# Design review: a nanobody against a TonB family protein

Target, a TonB family protein from Morganellaceae (possibly a single domain): MKAEEQESEKSRSSAAPTTSSAKANNVTARTAASYESNSDAIADAKAVWQAEVTGHLNRYKKYPDDAQRRKRTGRPMVKFTVNQLGAVLDSELTRRSGTNSLDREARMVLERSQPLPKPPDVILTHGRITVELPIDFYLSQ

Starting nanobody (VHH): DVQLQESGGGLVQAGGSLRLSCAASGSISSFAAVGWWRQAPGKEREFVARILDDGSTTLADSVKGRFTISIDSAENTLALQMNRLKPEDTAVYYCFALSSRRYWGQGTQVTVSS

Backbone model:
Amino acid sequence: MKAEEQESEKSRSSAAPTTSSAKANNVTARTAASYESNSDAIADAKAVWQAEVTGHLNRYKKYPDDAQRRKRTGRPMVKFTVNQLGAVLDSELTRRSGTNSLDREARMVLERSQPLPKPPDVILTHGRITVELPIDFYLSQ
Amino acid sequence: DVQLQESGGGLVQAGGSLRLSCAASGSISSFAAVGWWRQAPGKEREFVARILDDGSTTLADSVKGRFTISIDSAENTLALQMNRLKPEDTAVYYCFALSSRRYWGQGTQVTVSS
């Protein structure tokens, strides 16, 4: 389920000068100007990137034939580490769906879809970010 | 267990060409994905090119228009044709295959001199 987005990312609270008042001419959002906390900006950047990753994985996700035929659905969770180039360095299934083929696809989609969207530098710690996301398998009724 | 072996690396001048090959112990066409990654000294391993089992190909932006990835079914090899090589292409190139898990070759050195 939802992880603490603020705690899961080592913030560069002072490393994001684009959120400072010096960028008033090019600030794309008013809330990023004089009063923005760096942790809020980093949390926003992480959320945007995670949404991009989710969309990316959805484009590559394949419903396993046996699961589709048996009308199996589920929401396995994967925890994975990504570097600045979008390479998946490590992954782990952290919640099983109850159906082995859905669990295998949750791991396989990470591999098949590489590289993932590149994480912005501000959310990286030592060039890495680790996140946990669901891989949703739904069928229309 | 899957065995992958790269060949075709070497030293070439900028602007030149090389062709890398990767032999697999099983049928190349049976993998969910096959491709190439590279790693320069002091840098992270980075994606170069991939072919999925549906035949679709993806190349990294840095190599589009210069590199071509293909499968030779008769030889059961994965190939990477590298044209208009730049010094920035210098790296160890690894063959990659995806089945139930990741499989990597030992790597082949490509060095592009200016």
């Amino acid at each position: 389920m939802k992880a603490e987005e603020q705690e899961s990312e080592k913030s560069r609270s002072s490393a994001a000068p684009t959120t400072s008042s010096a960028k008033a001419n090019n600030v794309t959002a008013r809330t990023a100007a004089s009063y923005e906390s760096n942790s809020d900006a980093i949390a926003d950047a992480k959320a945007v990137w995670q949404a991009e990753v989710t969309g990316h994985l959805n484009r590559y996700k394949k419903y396993p034939d046996d699961a589709q035929r048996r009308k199996r659905t589920g929401r396995p969770m994967v925890k994975f580490t990504v570097n600045q180039l979008g390479a998946v360095l490590d992954s782990e299934l952290t919640r099983r769906s109850g159906t082995n083929s859905l669990d295998r696809e949750a791991r396989m989609v990470l591999e098949r879809s590489q590289p993932l969207p590149k994480p912005p530098d501000v959310i990286l710690t030592h060039g890495r970010i680790t996140v946990e996301l669901p891989i949703d398998f739904y069928l229309s009724q | 267990d899957v065995q992958l072996q790269e060949s075709g690396g070497g030293l070439v001048q900028a602007g030149g060409s090389l062709r890398l090959s990767c032999a697999a112990s099983g049928s190349i066409s049976s993998f969910a994905a096959v491709g190439w990654w590279r790693q320069a000294p002091g840098k992270e391993r980075e994606f170069v090119a991939r072919i999925l089992d549906d035949g679709s190909t993806t190349l990294a932006d840095s190599v589009k228009g210069r590199f071509t990835i293909s499968i030779d079914s008769a030889e059961n090899t994965l190939a990477l044709q590298m044209n208009r090589l730049k010094p920035e292409d210098t790296a160890v190139y690894y063959c990659f295959a995806l089945s139930s898990r990741r499989y990597w070759g030992q790597g082949t050195q490509v060095t592009v001199s200016s």

The site combined helical residues of the target (Tyr60, Met108, Glu111, Arg112) with loop residues (Lys62, Ala87, Val88, Gln114, Pro115) and Arg128 on a strand. The binder met it with CDR2, CDR3 and part of its framework. Numbering runs sequentially along each chain and follows no antibody scheme. All structures and binding outcomes here were computer predictions, not measurements. Each trial was compared with the working design, the best one up to that point.

## Trial 1: positions 50 and 102

Swapped into the starting design, isoleucine in place of Arg50 and histidine in place of Arg102 greatly impaired predicted binding. In CDR2, Arg50 had hydrogen-bonded to the backbone of target Arg112 and Gln114. In CDR3, Arg102 had packed against target Glu111, formed a salt bridge with it and hydrogen-bonded to the Val88 backbone. Isoleucine has no side-chain donor and histidine is mostly uncharged, so either could have contributed. The variant could not be placed reliably.

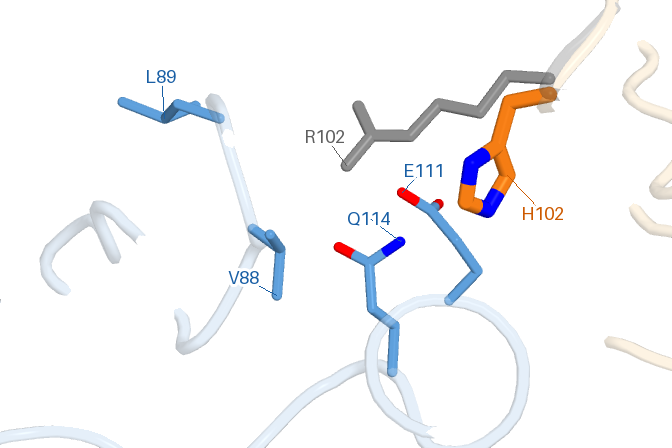
Histidine in place of Arg102, overlaid on the earlier pose near Val88, Glu111 and Gln114, with the old side chain gray, the new one orange and target residues blue. These views use one predicted model apiece and draw its polar contacts as dashes; only those that persist from model to model count as bonds in the text.

## Trial 2: position 52

When lysine was introduced in place of Leu52, the prediction was much looser binding, with no dependable pose. This CDR2 leucine had rested against target Tyr60 and Arg112. A positive charge was probably unwelcome so near the target's Arg112 and Lys62.

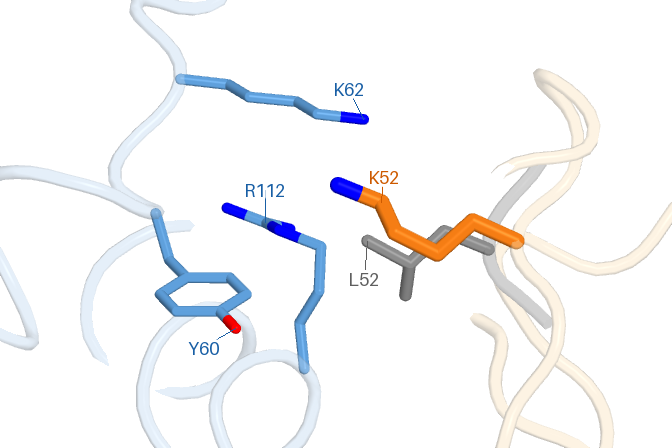
Lysine in place of Leu52, overlaid on the earlier pose beside target Tyr60, Lys62 and Arg112.

## Trial 3: positions 52 and 96

Phenylalanine in place of Leu52, with histidine in place of Phe96, was worth a look: it sharply impaired predicted binding and left the pose uncertain. A rigid ring may have fitted poorly against target Tyr60 and Arg112. Phe96, in CDR3, had no steady target contact, and the effects could not be separated here.

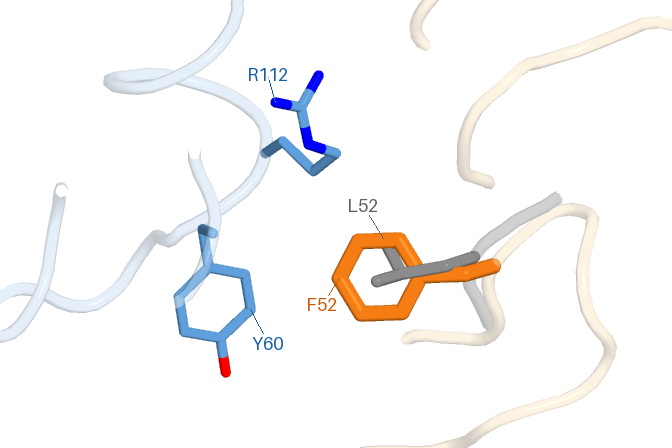
Phenylalanine in place of Leu52, overlaid on the earlier pose beside target Tyr60 and Arg112.

## Trial 4: position 98

Asparagine in place of Leu98, in the binder's CDR3, greatly weakened predicted binding. Leucine had lain against Met108, Glu111 and Arg112 on the target helix, and no reliable pose remained without it. Asparagine is similar in size but polar, so it probably suited methionine and the hydrocarbon stems of the charged residues less well.

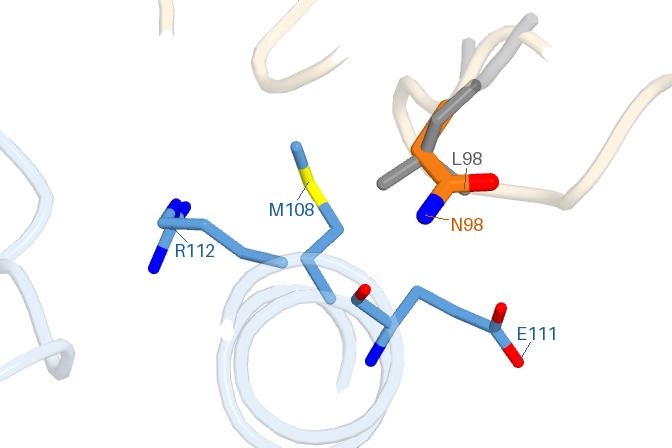
Asparagine in place of Leu98, with target Met108, Glu111 and Arg112.

## Trial 5: position 96

With leucine in place of Phe96, the modelled interaction was severely undermined and the pose became uncertain. Contacts did not explain this, since Phe96 made no lasting contact with the target. Its ring may have supported the binder's own structure.

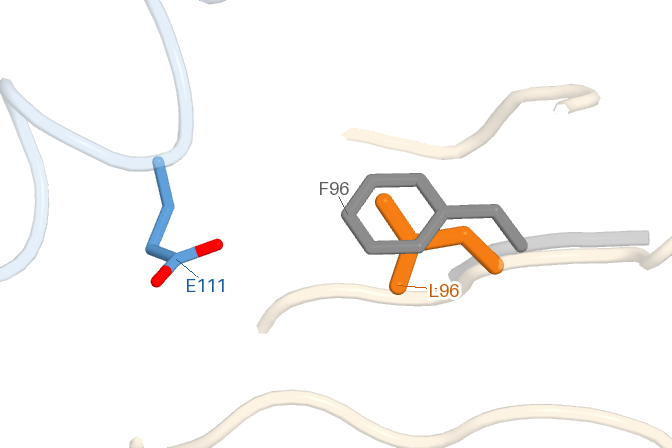
Leucine in place of Phe96, with target Glu111.

## Trial 6: position 53

Arginine in place of Asp53, within CDR2, strongly disfavored predicted binding and gave no trustworthy pose. The aspartate had formed a salt bridge with target Lys62. Reversing its charge presumably turned attraction into repulsion.

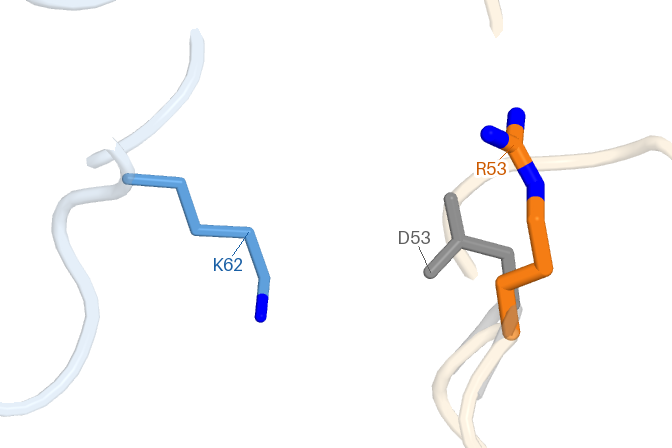
Arginine in place of Asp53, with target Lys62.

## Trial 7: positions 50 and 98

Swapped into the working design, threonine in place of Arg50 and glycine in place of Leu98 impaired predicted binding. Thr50 kept no steady contact, and Gly98 only grazed target Glu111. The binder shifted, bringing its Ala32 against target Met108 and its Asp53 into a salt bridge with target Arg112. These gains apparently did not repay the lost hydrogen bonds and packing.

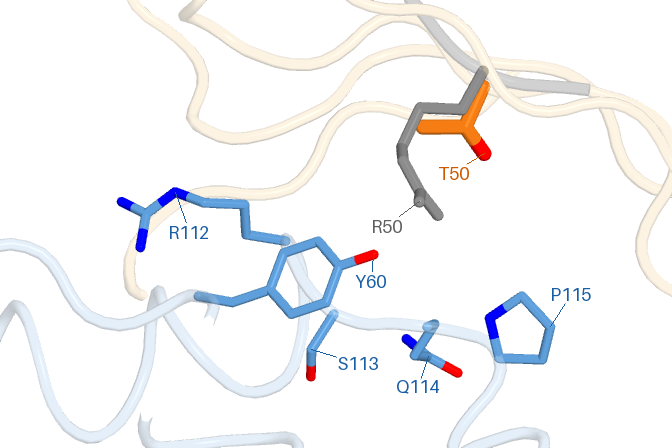
Threonine in place of Arg50, with target Tyr60 and Arg112 through Pro115.

## Trial 8: positions 58 and 99

Introducing proline in place of Thr58 and aspartate in place of Ser99 gave far looser predicted binding and no settled pose. Thr58 in CDR2 had only brushed target Tyr60, and Ser99 in CDR3 had only brushed Met108, so lost contacts explained little. Proline may have distorted the backbone, or aspartate may have been unsuited to position 99.

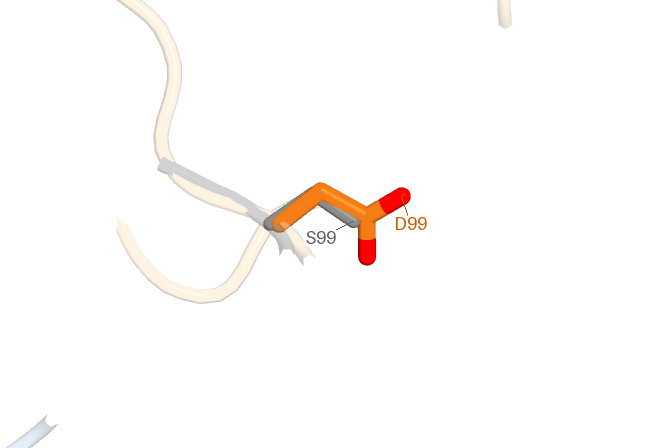
Aspartate in place of Ser99, overlaid on the earlier pose, with no target residue close enough to draw.

## Trial 9: positions 99 and 100

Isoleucine in place of Ser99, with aspartate in place of Ser100, was worth a look: it improved predicted binding. Ile99 grazed target Met108 as serine had, and Asp100 gained a similarly faint contact where Ser100 had no steady one. Such marginal contacts did not account for the gain, which may have come from the shape of CDR3. Both substitutions entered the working design.

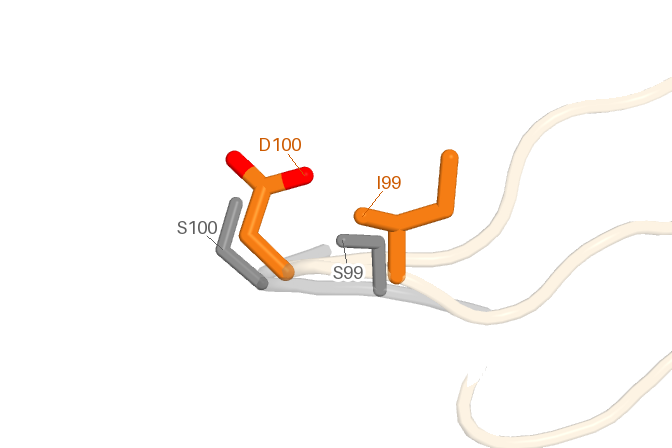
Isoleucine and aspartate in place of Ser99 and Ser100, with no target residue close enough to draw.

## Trial 10: position 52

Phenylalanine in place of Leu52, this time alone, greatly weakened predicted binding and left no reliable pose. Phenylalanine is hydrophobic too, so the packing against target Tyr60 and Arg112 seemed to depend on leucine's size and shape as well.

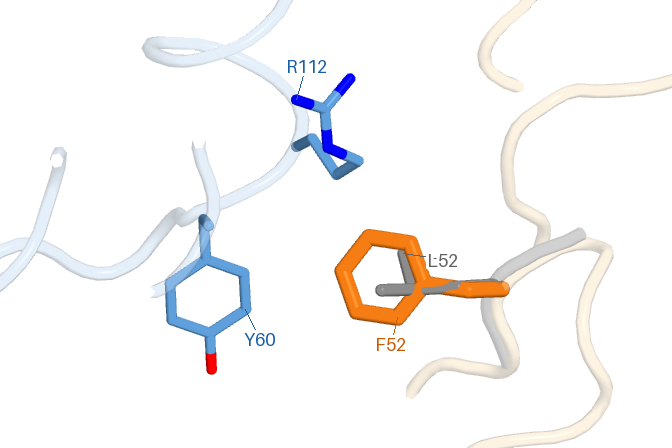
Phenylalanine in place of Leu52, overlaid on the earlier pose next to target Tyr60 and Arg112.

## Trial 11: positions 50 and 53

Due to serine in place of Arg50 and glutamate in place of Asp53, the predicted interaction was badly undermined. The binder took a different pose, in which Ser50 had no steady contact and Glu53 paired with target Arg104 instead of Lys62. Keeping the negative charge was not enough in this pair, though glutamate was never tried alone.

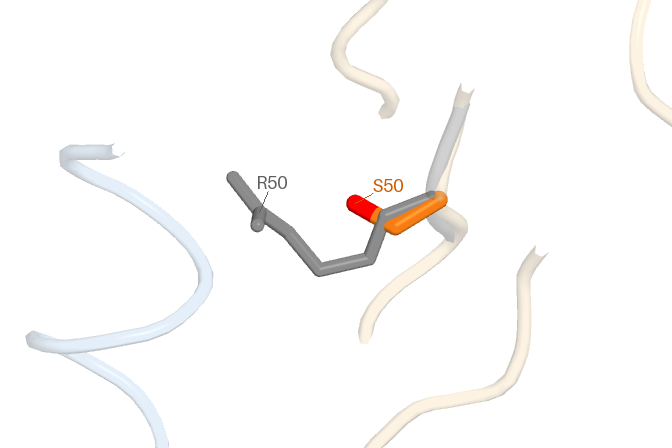
Serine in place of Arg50, with the old binder overlaid on the new pose and no target residue close enough to draw.

## Trial 12: position 99

Serine in place of Ile99, within CDR3, strongly disfavored predicted binding. Both residues only skimmed target Met108, but the binder lost packing elsewhere: Leu52 against target Tyr60, and Leu98 against target Arg112. Isoleucine therefore seemed to help seat other residues, and Asp100 could not sustain the earlier gain without it.

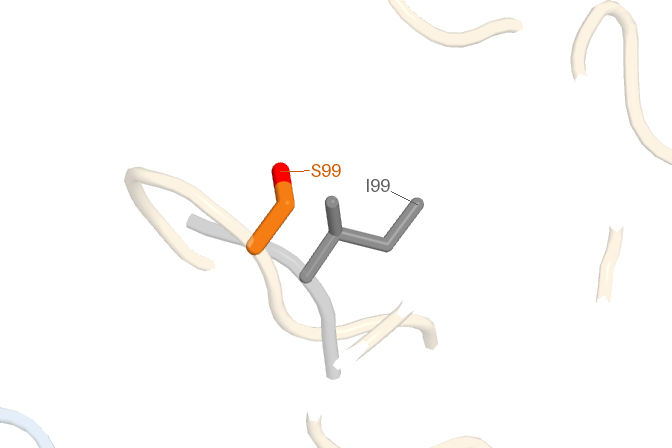
Serine in place of Ile99, with no target residue close enough to draw.

## Trial 13: position 50

Swapped into the working design, tryptophan in place of Arg50 severely impaired predicted binding, leaving the pose unresolved. Its bulky ring probably could not reproduce arginine's hydrogen bonds to the backbone of target Arg112 and Gln114. Arginine's reach and multiple donors were also missing from the isoleucine, threonine and serine variants.

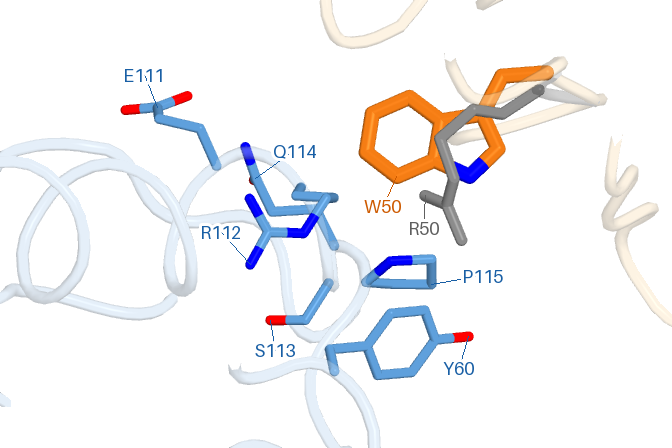
Tryptophan in place of Arg50, overlaid on the earlier pose near target Tyr60 and Glu111 through Pro115.

## Trial 14: position 102

When aspartate was introduced in place of Arg102, much looser binding was predicted, with no dependable pose. Arginine had paired with target Glu111 and hydrogen-bonded to the Val88 backbone. Aspartate could take neither role and probably repelled Glu111.

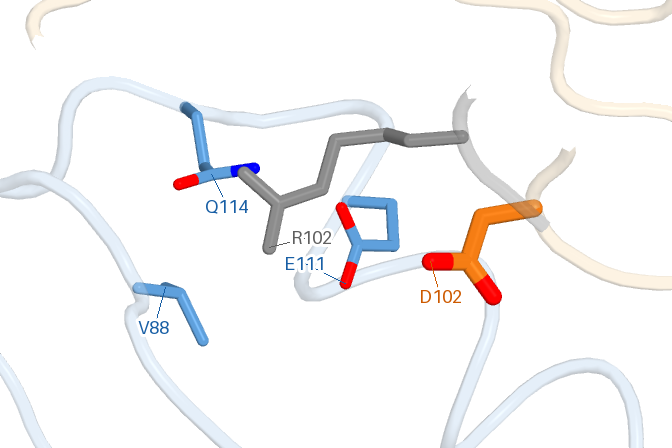
Aspartate in place of Arg102, with target Val88, Glu111 and Gln114.

## Trial 15: positions 53 and 98

Tyrosine in place of Asp53, with glycine in place of Leu98, was worth a look: it greatly impaired predicted binding, and the binder could not be placed reliably. The pair removed both the charge facing target Lys62 and the side chain covering Met108, Glu111 and Arg112. Either loss could have been responsible.

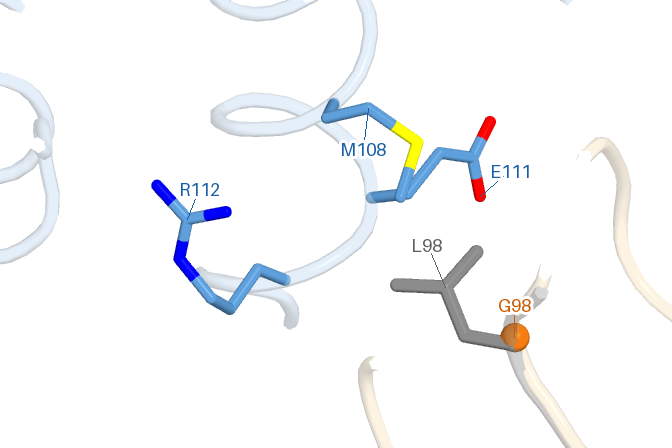
Glycine in place of Leu98, overlaid on the earlier pose beside target Met108, Glu111 and Arg112.

## Trial 16: position 100

Tyrosine in place of Asp100, in the binder's CDR3, sharply weakened predicted binding and left the pose in doubt. Aspartate's faint contact with target Met108 did not explain so large a change. The loop may have accommodated a large ring poorly.

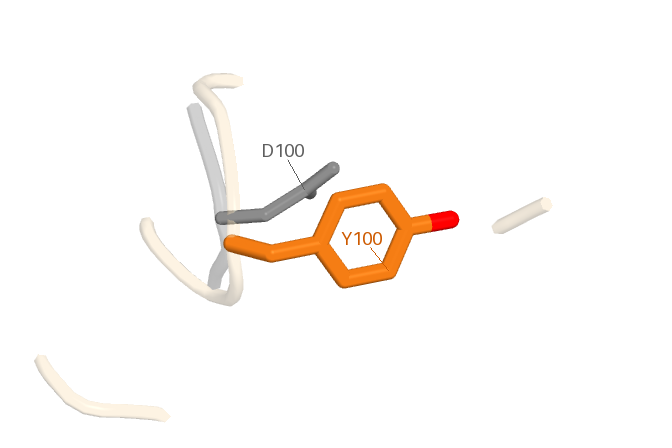
Tyrosine in place of Asp100, overlaid on the earlier pose, with no target residue close enough to draw.

## Trial 17: position 102

Due to lysine in place of Arg102, the predicted interaction was reinforced. Lysine kept the salt bridge to target Glu111 and packed against that residue, while the hydrogen bond to the Val88 backbone disappeared. Together with the aspartate and histidine variants, this suggested that positive charge mattered more than that bond. The substitution was kept.

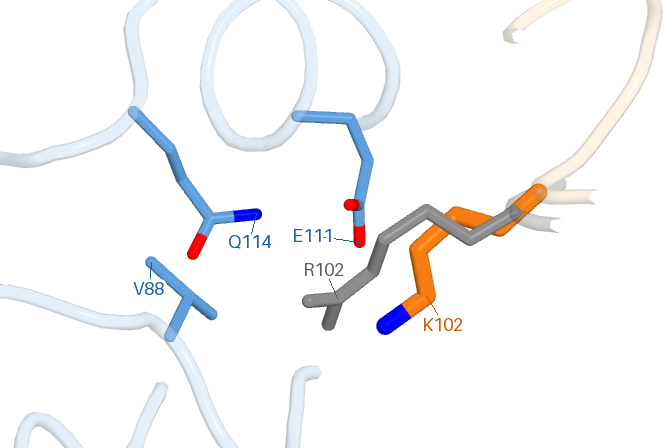
Lysine in place of Arg102, with target Val88, Glu111 and Gln114.

## The final design and what the target wants

The best design carried Ile99, Asp100 and Lys102. It was predicted to bind far better than the start, with a confidently modelled interface.

Final sequence: DVQLQESGGGLVQAGGSLRLSCAASGSISSFAAVGWWRQAPGKEREFVARILDDGSTTLADSVKGRFTISIDSAENTLALQMNRLKPEDTAVYYCFALIDRKYWGQGTQVTVSS

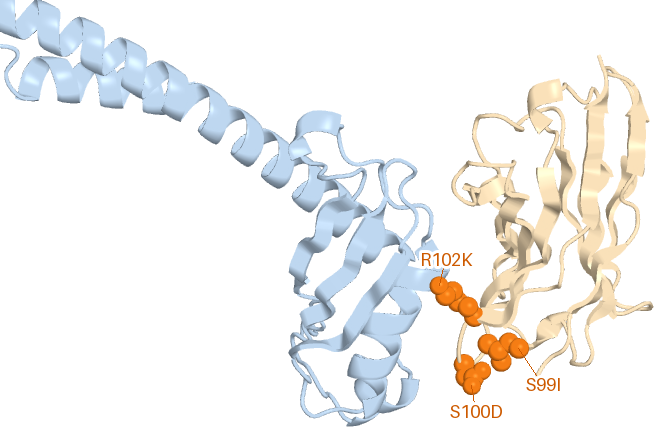
The whole final complex, with the target pale blue, the binder pale orange and the side chains that differ from the start as orange spheres.

In CDR2, the predictions favored Arg50, which hydrogen-bonded to the backbone of target Arg112 and Gln114 and, in the final design, to Tyr60. They also favored a compact hydrophobic Leu52 against target Tyr60 and Arg112, and an acidic Asp53 opposite Lys62.

In CDR3, they favored hydrophobic Leu98 on target Met108, Glu111 and Arg112, and a positive charge at 102 facing Glu111, preferably lysine. Phe96 and the Ile99–Asp100 pair were preferred despite little or no direct contact.

The framework contacts were never varied: binder Trp37 lay against target Ala87 and Gln114, Phe47 lay against Pro115, and Glu44 paired with Arg128.

The predictions argued against replacing Arg50, reversing the charge at 53 or 102, placing lysine or phenylalanine at 52, making 98 polar or tiny, and assuming that a residue with few contacts was free to change.